# Designing a minibinder against a DRTGG domain

The target is a DRTGG domain-containing protein from Bacillota, possibly one domain of it: MVVNDLITILKGRCIASDSKINREIQYVFCCDTLKVVDDKASSDYAWVNSNVDKTSIDLAVKKSLSCIVIPYDITIEEDVIKYAEQNEIPIVSTGYCSYKVCSKIYEAFKERT

The starting design is a 94-residue minibinder: QIIFVSENADEVFEALLDILDEKNFYLTFMDIDPNANLAIVFFELDGKSGAIAVKGNYIGLYADDDDEEVLEEILEELEDEDDDDDEFFEIFTN

Backbone model:
Amino acid sequence: MVVNDLITILKGRCIASDSKINREIQYVFCCDTLKVVDDKASSDYAWVNSNVDKTSIDLAVKKSLSCIVIPYDITIEEDVIKYAEQNEIPIVSTGYCSYKVCSKIYEAFKERT
Amino acid sequence: QIIFVSENADEVFEALLDILDEKNFYLTFMDIDPNANLAIVFFELDGKSGAIAVKGNYIGLYADDDDEEVLEEILEELEDEDDDDDEFFEIFTN
Repeated sequence: MVVNDLITILKGRCIASDSKINREIQYVFCCDTLKVVDDKASSDYAWVNSNVDKTSIDLAVKKSLSCIVIPYDITIEEDVIKYAEQNEIPIVSTGYCSYKVCSKIYEAFKERT
Repeated sequence: QIIFVSENADEVFEALLDILDEKNFYLTFMDIDPNANLAIVFFELDGKSGAIAVKGNYIGLYADDDDEEVLEEILEELEDEDDDDDEFFEIFTN
């Protein structure tokens, strides 16, 4: 599964770093507690985050995350979008709520096994 | 805690997620690892919190000791959706 697959699965759009939508995703997690992300997340992770800021982008770079997913069409600041572009972190936005994001991704993973 | 055993664990998990959404629970944590055939979700509403964990055909529904009533509410919604099915699940509470 790559970032571009999430755009299709989640009926979403790429709002940052669309040149990186072929990055691999093997795991998906959601957590708003940055320490937990720092402890558990690593490469090949997609991070579902409803409160994306520049600190979130820094952490995504530190952990080499594959992308960030924003649920419920939450709007983020333009300077955060530009910061993600500069750091080459893809951001996928979707209208789905966090539970539907979980359900759609779980279904997609089960279909690939 | 409530533990389910079902040949249709994936459908039960998705139904549980739909129930959480309908009841406006907040998703506080999610981890999906398809290689381990494992999914875990933590949720909360009004200071009450719990978790769903799926491993193979087993589904666990958990809550903090003070919040076990939330599990019964969720289970009642799940049972109402499956009244006419031949699906079965075993309930074990602590």

The site combines a target strand, Tyr27 to Cys30, with a target helix carrying Tyr99, Lys100, Cys102, Ser103, Tyr106 and Phe109. The binder pairs its second strand with the former and lays its first helix against the latter. All structures and outcomes here are computed; none comes from an assay. Each step edits the best design so far, called the parent.

## Step 1: Ala39 to Leu

Ala39, in the binder's third strand, rests against target Tyr106. After the edit, the binder is predicted to hold on more loosely than the parent, which stays. No reliable bound structure emerges, so crowding by the larger leucine is only a guess.

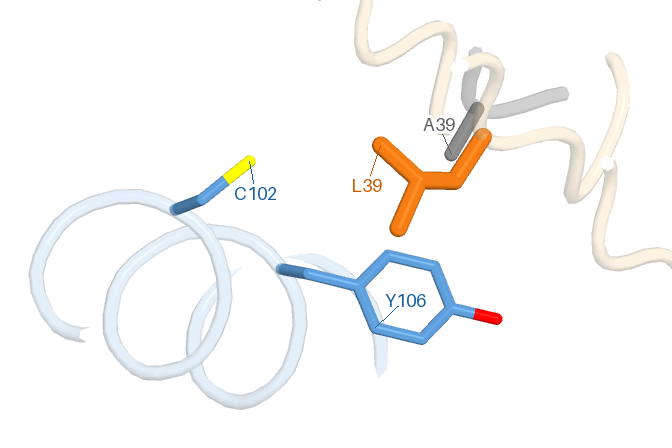
Ala39 to Leu near Cys102 and Tyr106, with the old side chain gray, the new one orange and target residues blue. These views use one predicted model apiece and draw its polar contacts as dashes; the text goes by what most predictions agree on, which may be fewer bonds.

## Step 2: Tyr26 to Asn

Tyr26, in the binder's second strand, hydrogen-bonds to target Asp32 and has a backbone hydrogen bond to target Tyr99. In this variant, the predicted hold is essentially unchanged, and the parent stays. Asparagine keeps only the backbone bond, suggesting that the link to Asp32 contributes little.

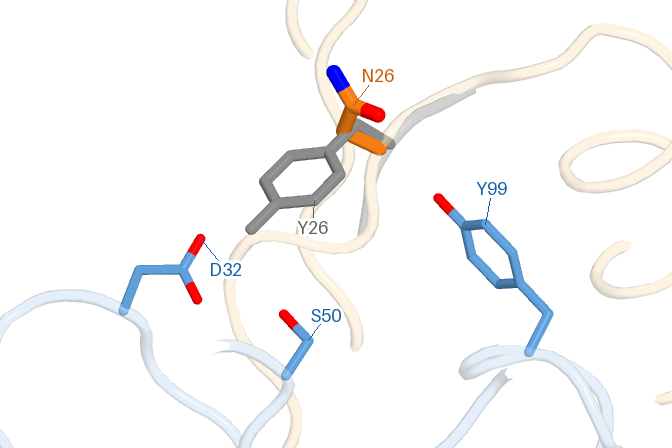
Tyr26 to Asn, with target Asp32, Ser50 and Tyr99.

## Step 3: Asp10 to Phe and Glu14 to Asp

Both sit in the binder's first helix. Asp10 hydrogen-bonds to target Tyr106 and forms a salt bridge with target Lys110, while Glu14 only grazes the target helix. With both edits, the binder is predicted to bind far more tightly, and this becomes the parent.

Phe10 lies against target Ser103, Tyr106 and Glu107. Asp14 forms a salt bridge with target Lys100 and hydrogen-bonds to Ser103. The ring probably buries more surface, and the shorter acid seems better placed, but neither edit can be credited alone.

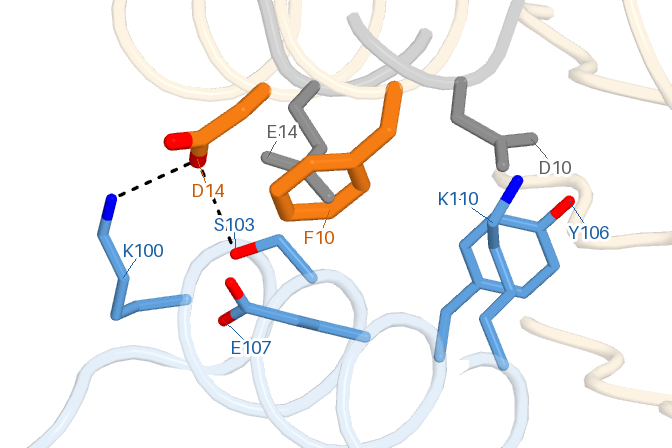
Asp10 to Phe and Glu14 to Asp, with target Lys100, Ser103, Tyr106, Glu107 and Lys110.

## Step 4: Pro34 to Gly

Pro34, in the loop after the binder's second strand, touches target Gln26 and Phe109. With glycine here, affinity is expected to increase, and the edit is carried forward. Gly34 makes a backbone-to-backbone hydrogen bond with Gln26. Unlike proline, glycine has an amide hydrogen and bends freely, which may let the strand pairing extend.

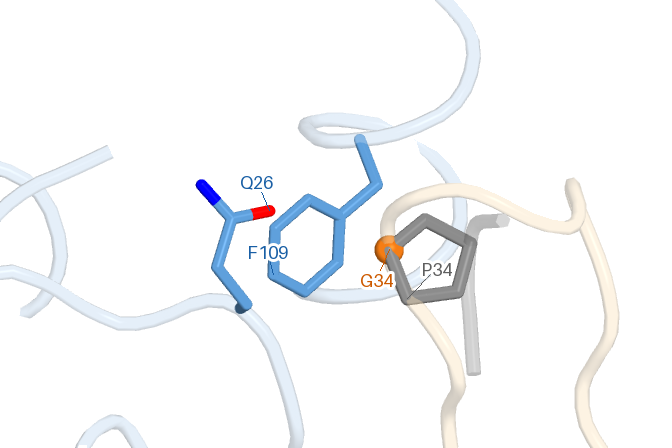
Pro34 to Gly, with target Gln26 and Phe109.

## Step 5: Asn37 to Trp and Gly56 to Leu

Asn37, in the binder's third strand, touches and hydrogen-bonds to target Tyr106, which the binder's loop residue Gly56 just brushes. After these edits, the modelled binder holds on far more loosely, so the parent stays. No dependable bound structure is found. Added bulk near Tyr106 is a plausible cause, though either edit could be responsible.

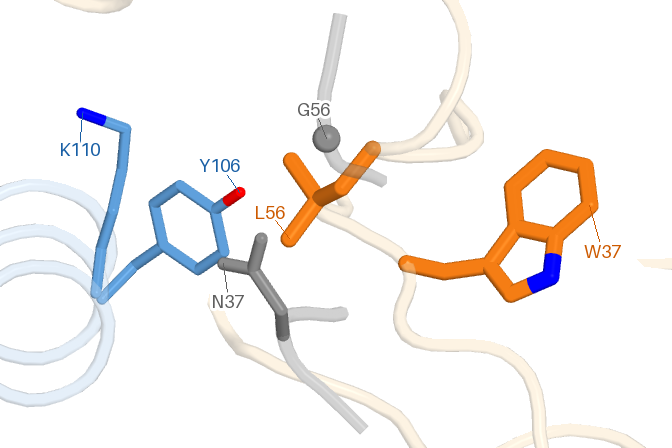
Asn37 to Trp and Gly56 to Leu, laid onto the parent's pose, with target Tyr106 and Lys110.

## Step 6: Phe29 to Glu

The binder's Phe29, in its second strand, contacts the target's own Phe29, Cys31 and Lys40. In the glutamate variant, the predicted hold is stronger, and it becomes the parent.

Glu29 keeps only the contact with target Phe29, while binder Met30 gains target Ser98 and binder Asp31 gains target Phe29. Perhaps the strand settles better without the ring, or an acid suits the neighbourhood of Lys40, although Glu29 forms no salt bridge.

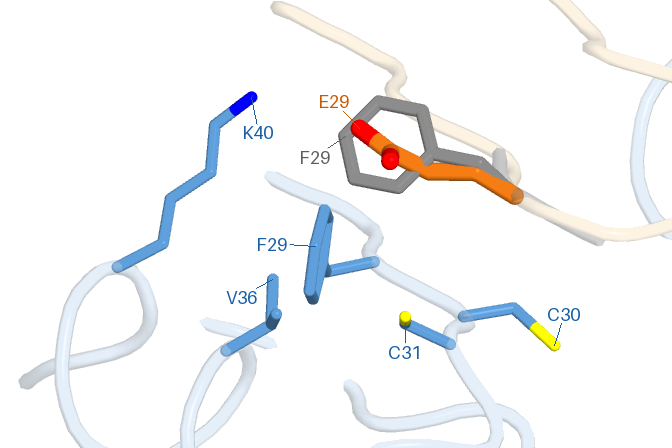
Binder Phe29 to Glu, with target Phe29, Cys31 and Lys40.

## Step 7: Asp65 to Glu

Asp65 lies in a binder loop and makes no lasting target contact. With glutamate in place, the binder is predicted to bind as before, and the parent stays. The new residue also misses the target and carries the same charge, so little effect makes sense.

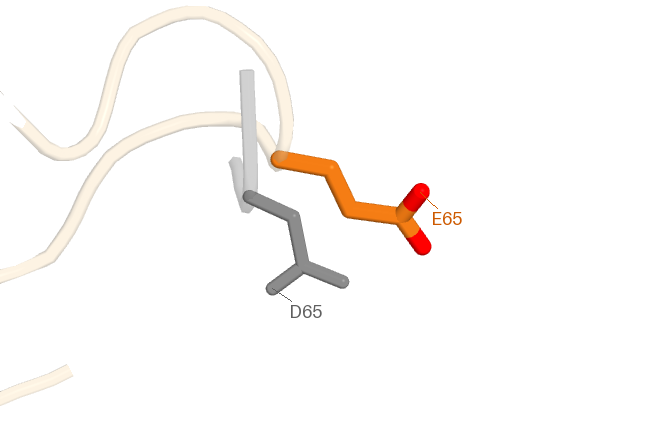
Asp65 to Glu, with no target residue close enough to draw.

## Step 8: Ala39 to Leu

This edit returns on the current parent, where binder Ala39 still rests against target Tyr106. Affinity is expected to decrease sharply, and alanine is retained.

Leu39 touches Tyr106, but binder Phe13 loses target Cys102, and binder Asp14 loses its bonds to target Lys100 and Ser103. The larger side chain probably wedges the two helices apart.

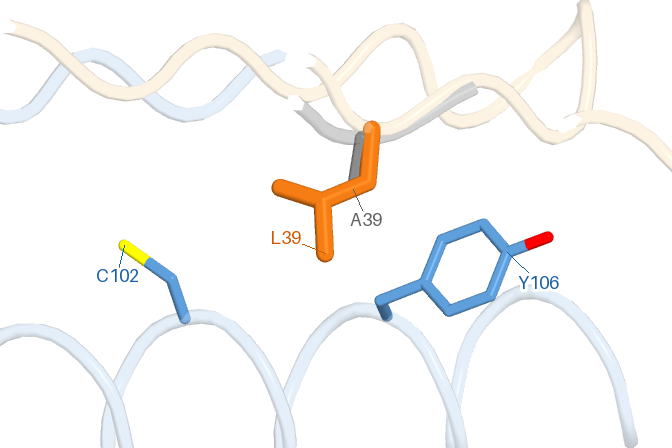
Ala39 to Leu, with target Cys102 and Tyr106.

## Step 9: Asn37 to Gly and Ala39 to Leu

Both binder residues meet target Tyr106, Asn37 through a backbone hydrogen bond and Ala39 through packing. After the pair of edits, the binder is predicted to hold on far more loosely, and the parent stays.

Both contacts survive, but binder Phe13 and Leu17 lose target Cys102. Step 8 suggests that Leu39 is enough to explain the drop, and trimming residue 37 does not rescue it.

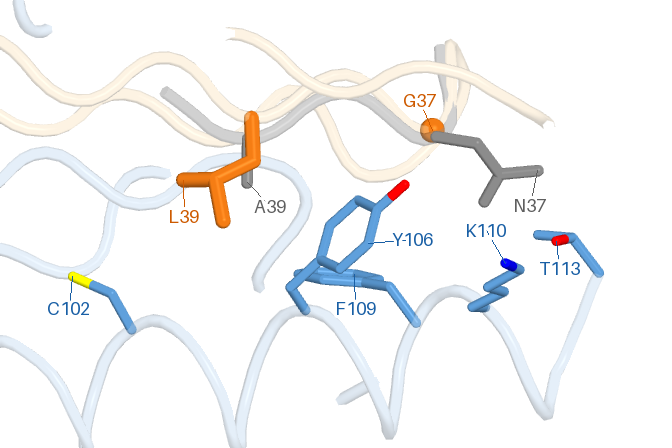
Asn37 to Gly and Ala39 to Leu, with target Cys102, Tyr106, Phe109 and Lys110.

## Step 10: Glu44 to Ile

Glu44, in the binder's third strand, has no persistent target contact. In the isoleucine variant, the computed hold is about the same, and the parent stays. Ile44 makes no steady contact either, which likely explains why losing the charge matters so little.

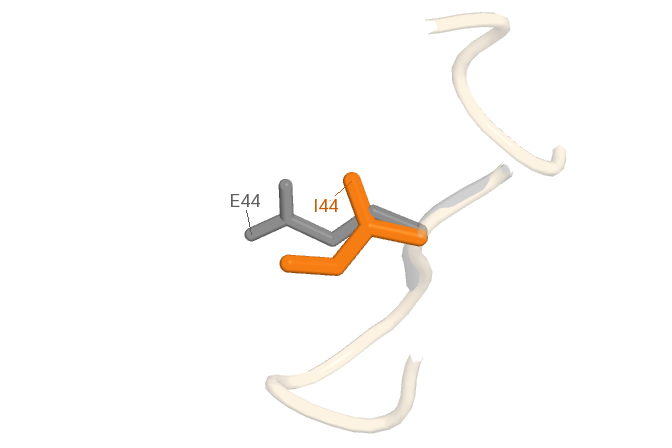
Glu44 to Ile, with no target residue near enough to show.

## Step 11: Asn37 to Tyr

Binder Asn37 makes its backbone hydrogen bond to target Tyr106. With tyrosine in place, the binder is predicted to bind more loosely, so the parent stays.

Tyr37 keeps that bond and adds contacts with target Phe109, Lys110 and Thr113, while binder Asp31 loses a salt bridge with target Lys40. The contacts offer no clear explanation, though step 5 also hints that large rings fit poorly here.

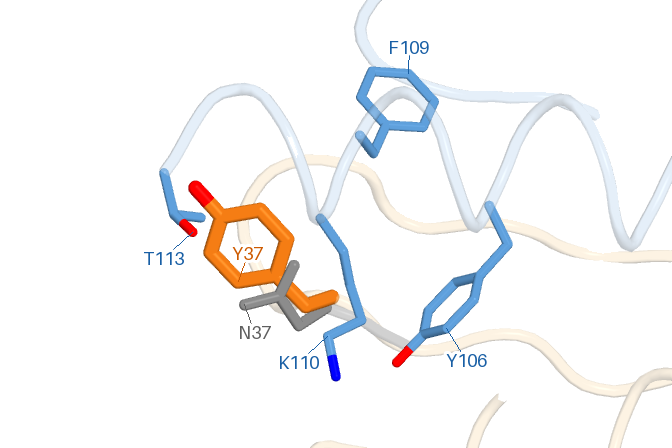
Asn37 to Tyr, with target Tyr106, Phe109, Lys110 and Thr113.

## Step 12: Asp31 to Val

Asp31, in the binder's second strand, touches target Phe29 and forms the salt bridge with target Lys40. With valine here, affinity will probably stay put, and the parent is kept. Val31 retains the packing without the bridge. That bridge therefore seems dispensable, unless valine's preference for strands offsets its loss.

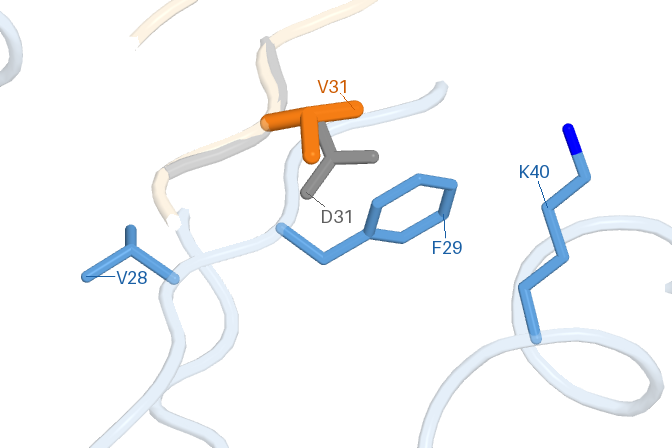
Asp31 to Val, with target Val28, Phe29 and Lys40.

## Step 13: Leu17 to Val and Asn37 to Gly

Leu17, in the binder's first helix, nestles against target Tyr99 and Cys102, and binder Asn37 bonds to target Tyr106. After both edits, the modelled binder holds on more loosely, and the parent stays.

Gly37 keeps the backbone bond, but Val17 no longer reaches Cys102. The shorter side chain may leave a gap, though this step alone cannot separate the edits.

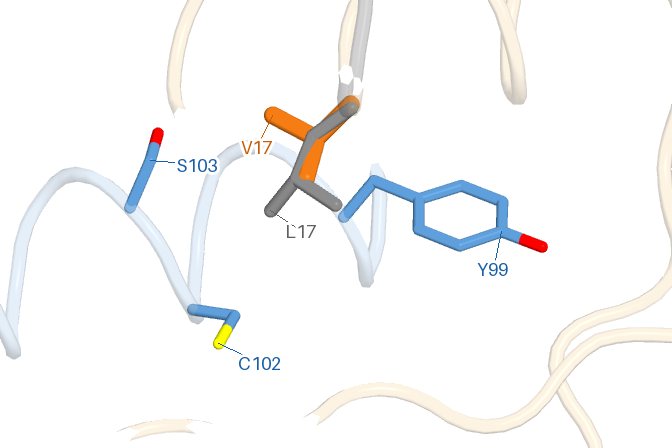
Leu17 to Val, with target Tyr99, Cys102 and Ser103.

## Step 14: Asn37 to Gly

Here binder Asn37, bonded to target Tyr106, changes alone. In this variant, the predicted hold is about the same, and the parent stays. The backbone bond persists, so the side chain appears unnecessary. That points to Val17 as the likely cause of the loss in step 13.

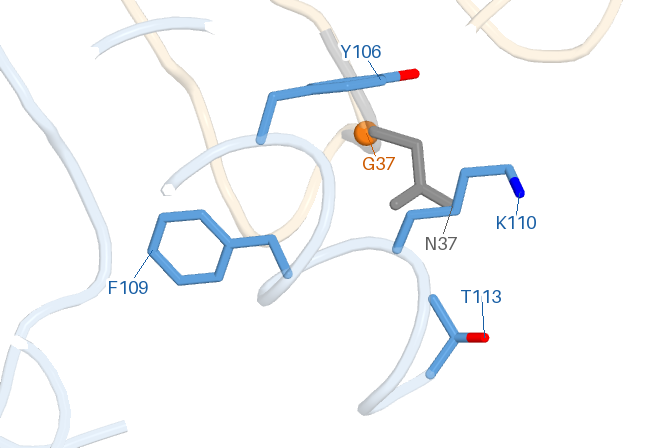
Asn37 to Gly, with target Tyr106, Phe109, Lys110 and Thr113.

## Step 15: Leu17 to Arg

Binder Leu17 covers target Tyr99 and Cys102. With arginine in place, the binder is predicted to bind far more loosely, and leucine is retained.

Arg17 touches Tyr99 but loses Cys102 and brings positive charge close to target Lys100, whose salt bridge with binder Asp18 disappears. Repulsion probably compounds the loss of packing also seen with valine.

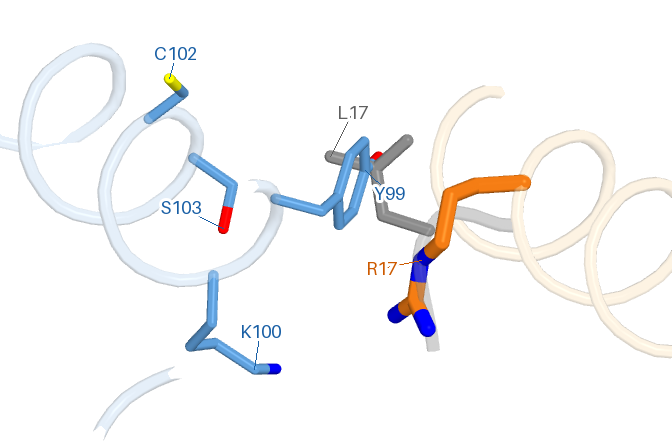
Leu17 to Arg, with target Tyr99, Lys100, Cys102 and Ser103.

## Step 16: Gly34 to Ile

Binder Gly34 makes its backbone hydrogen bond with target Gln26. With isoleucine here, affinity is expected to decrease, and the parent stays.

Ile34 keeps the bond and touches target Met1, Ile25, Gln26 and Phe109, so the contacts do not explain the loss. Since glycine also outperforms proline, this loop may need a shape that restrictive residues resist.

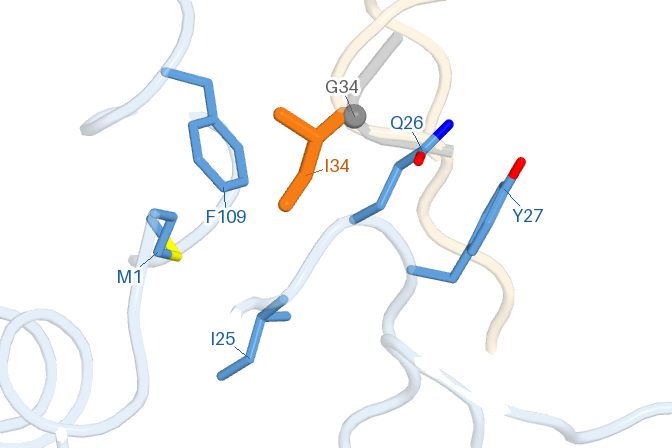
Gly34 to Ile, with target Met1, Ile25, Gln26 and Phe109.

## The final design

The best design comes from step 6 and carries Asp10 to Phe, Glu14 to Asp, Phe29 to Glu and Pro34 to Gly. It is predicted to bind far more tightly than the start, with a confidently modelled interface.

Its sequence is: QIIFVSENAFEVFDALLDILDEKNFYLTEMDIDGNANLAIVFFELDGKSGAIAVKGNYIGLYADDDDEEVLEEILEELEDEDDDDDEFFEIFTN

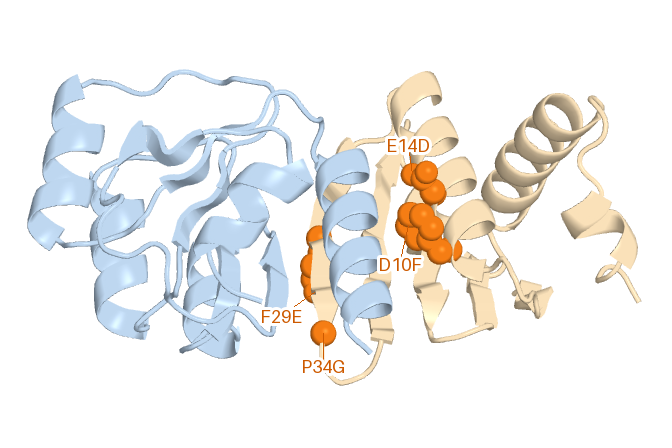
The final complex, with the target pale blue, the binder pale orange and side chains that differ from the start as orange spheres.

## What this target wants

Along the binder's first helix, the predictions favor Phe10 against target Tyr106 together with Asp14 facing target Lys100 and Ser103, a pair tested only jointly. At binder position 17 they favor a nonpolar side chain long enough to reach target Cys102, such as leucine, and disfavor positive charge beside Lys100.

Along the target strand, the modelled interface rests on backbone bonds from binder Met30, Ile32 and Gly34 to target Cys30, Val28 and Gln26. The binder's nonpolar Leu27, Met30 and Ile32 pack against both strand and helix, though none was varied. Glycine is preferred at binder position 34, and glutamate over phenylalanine at 29.

Near target Tyr106, the predictions favor keeping the binder small, with alanine at 39 and asparagine or glycine at 37. Bulk is best avoided there, even when it adds contacts. Binder positions 26, 31, 44 and 65 tolerate the substitutions tried.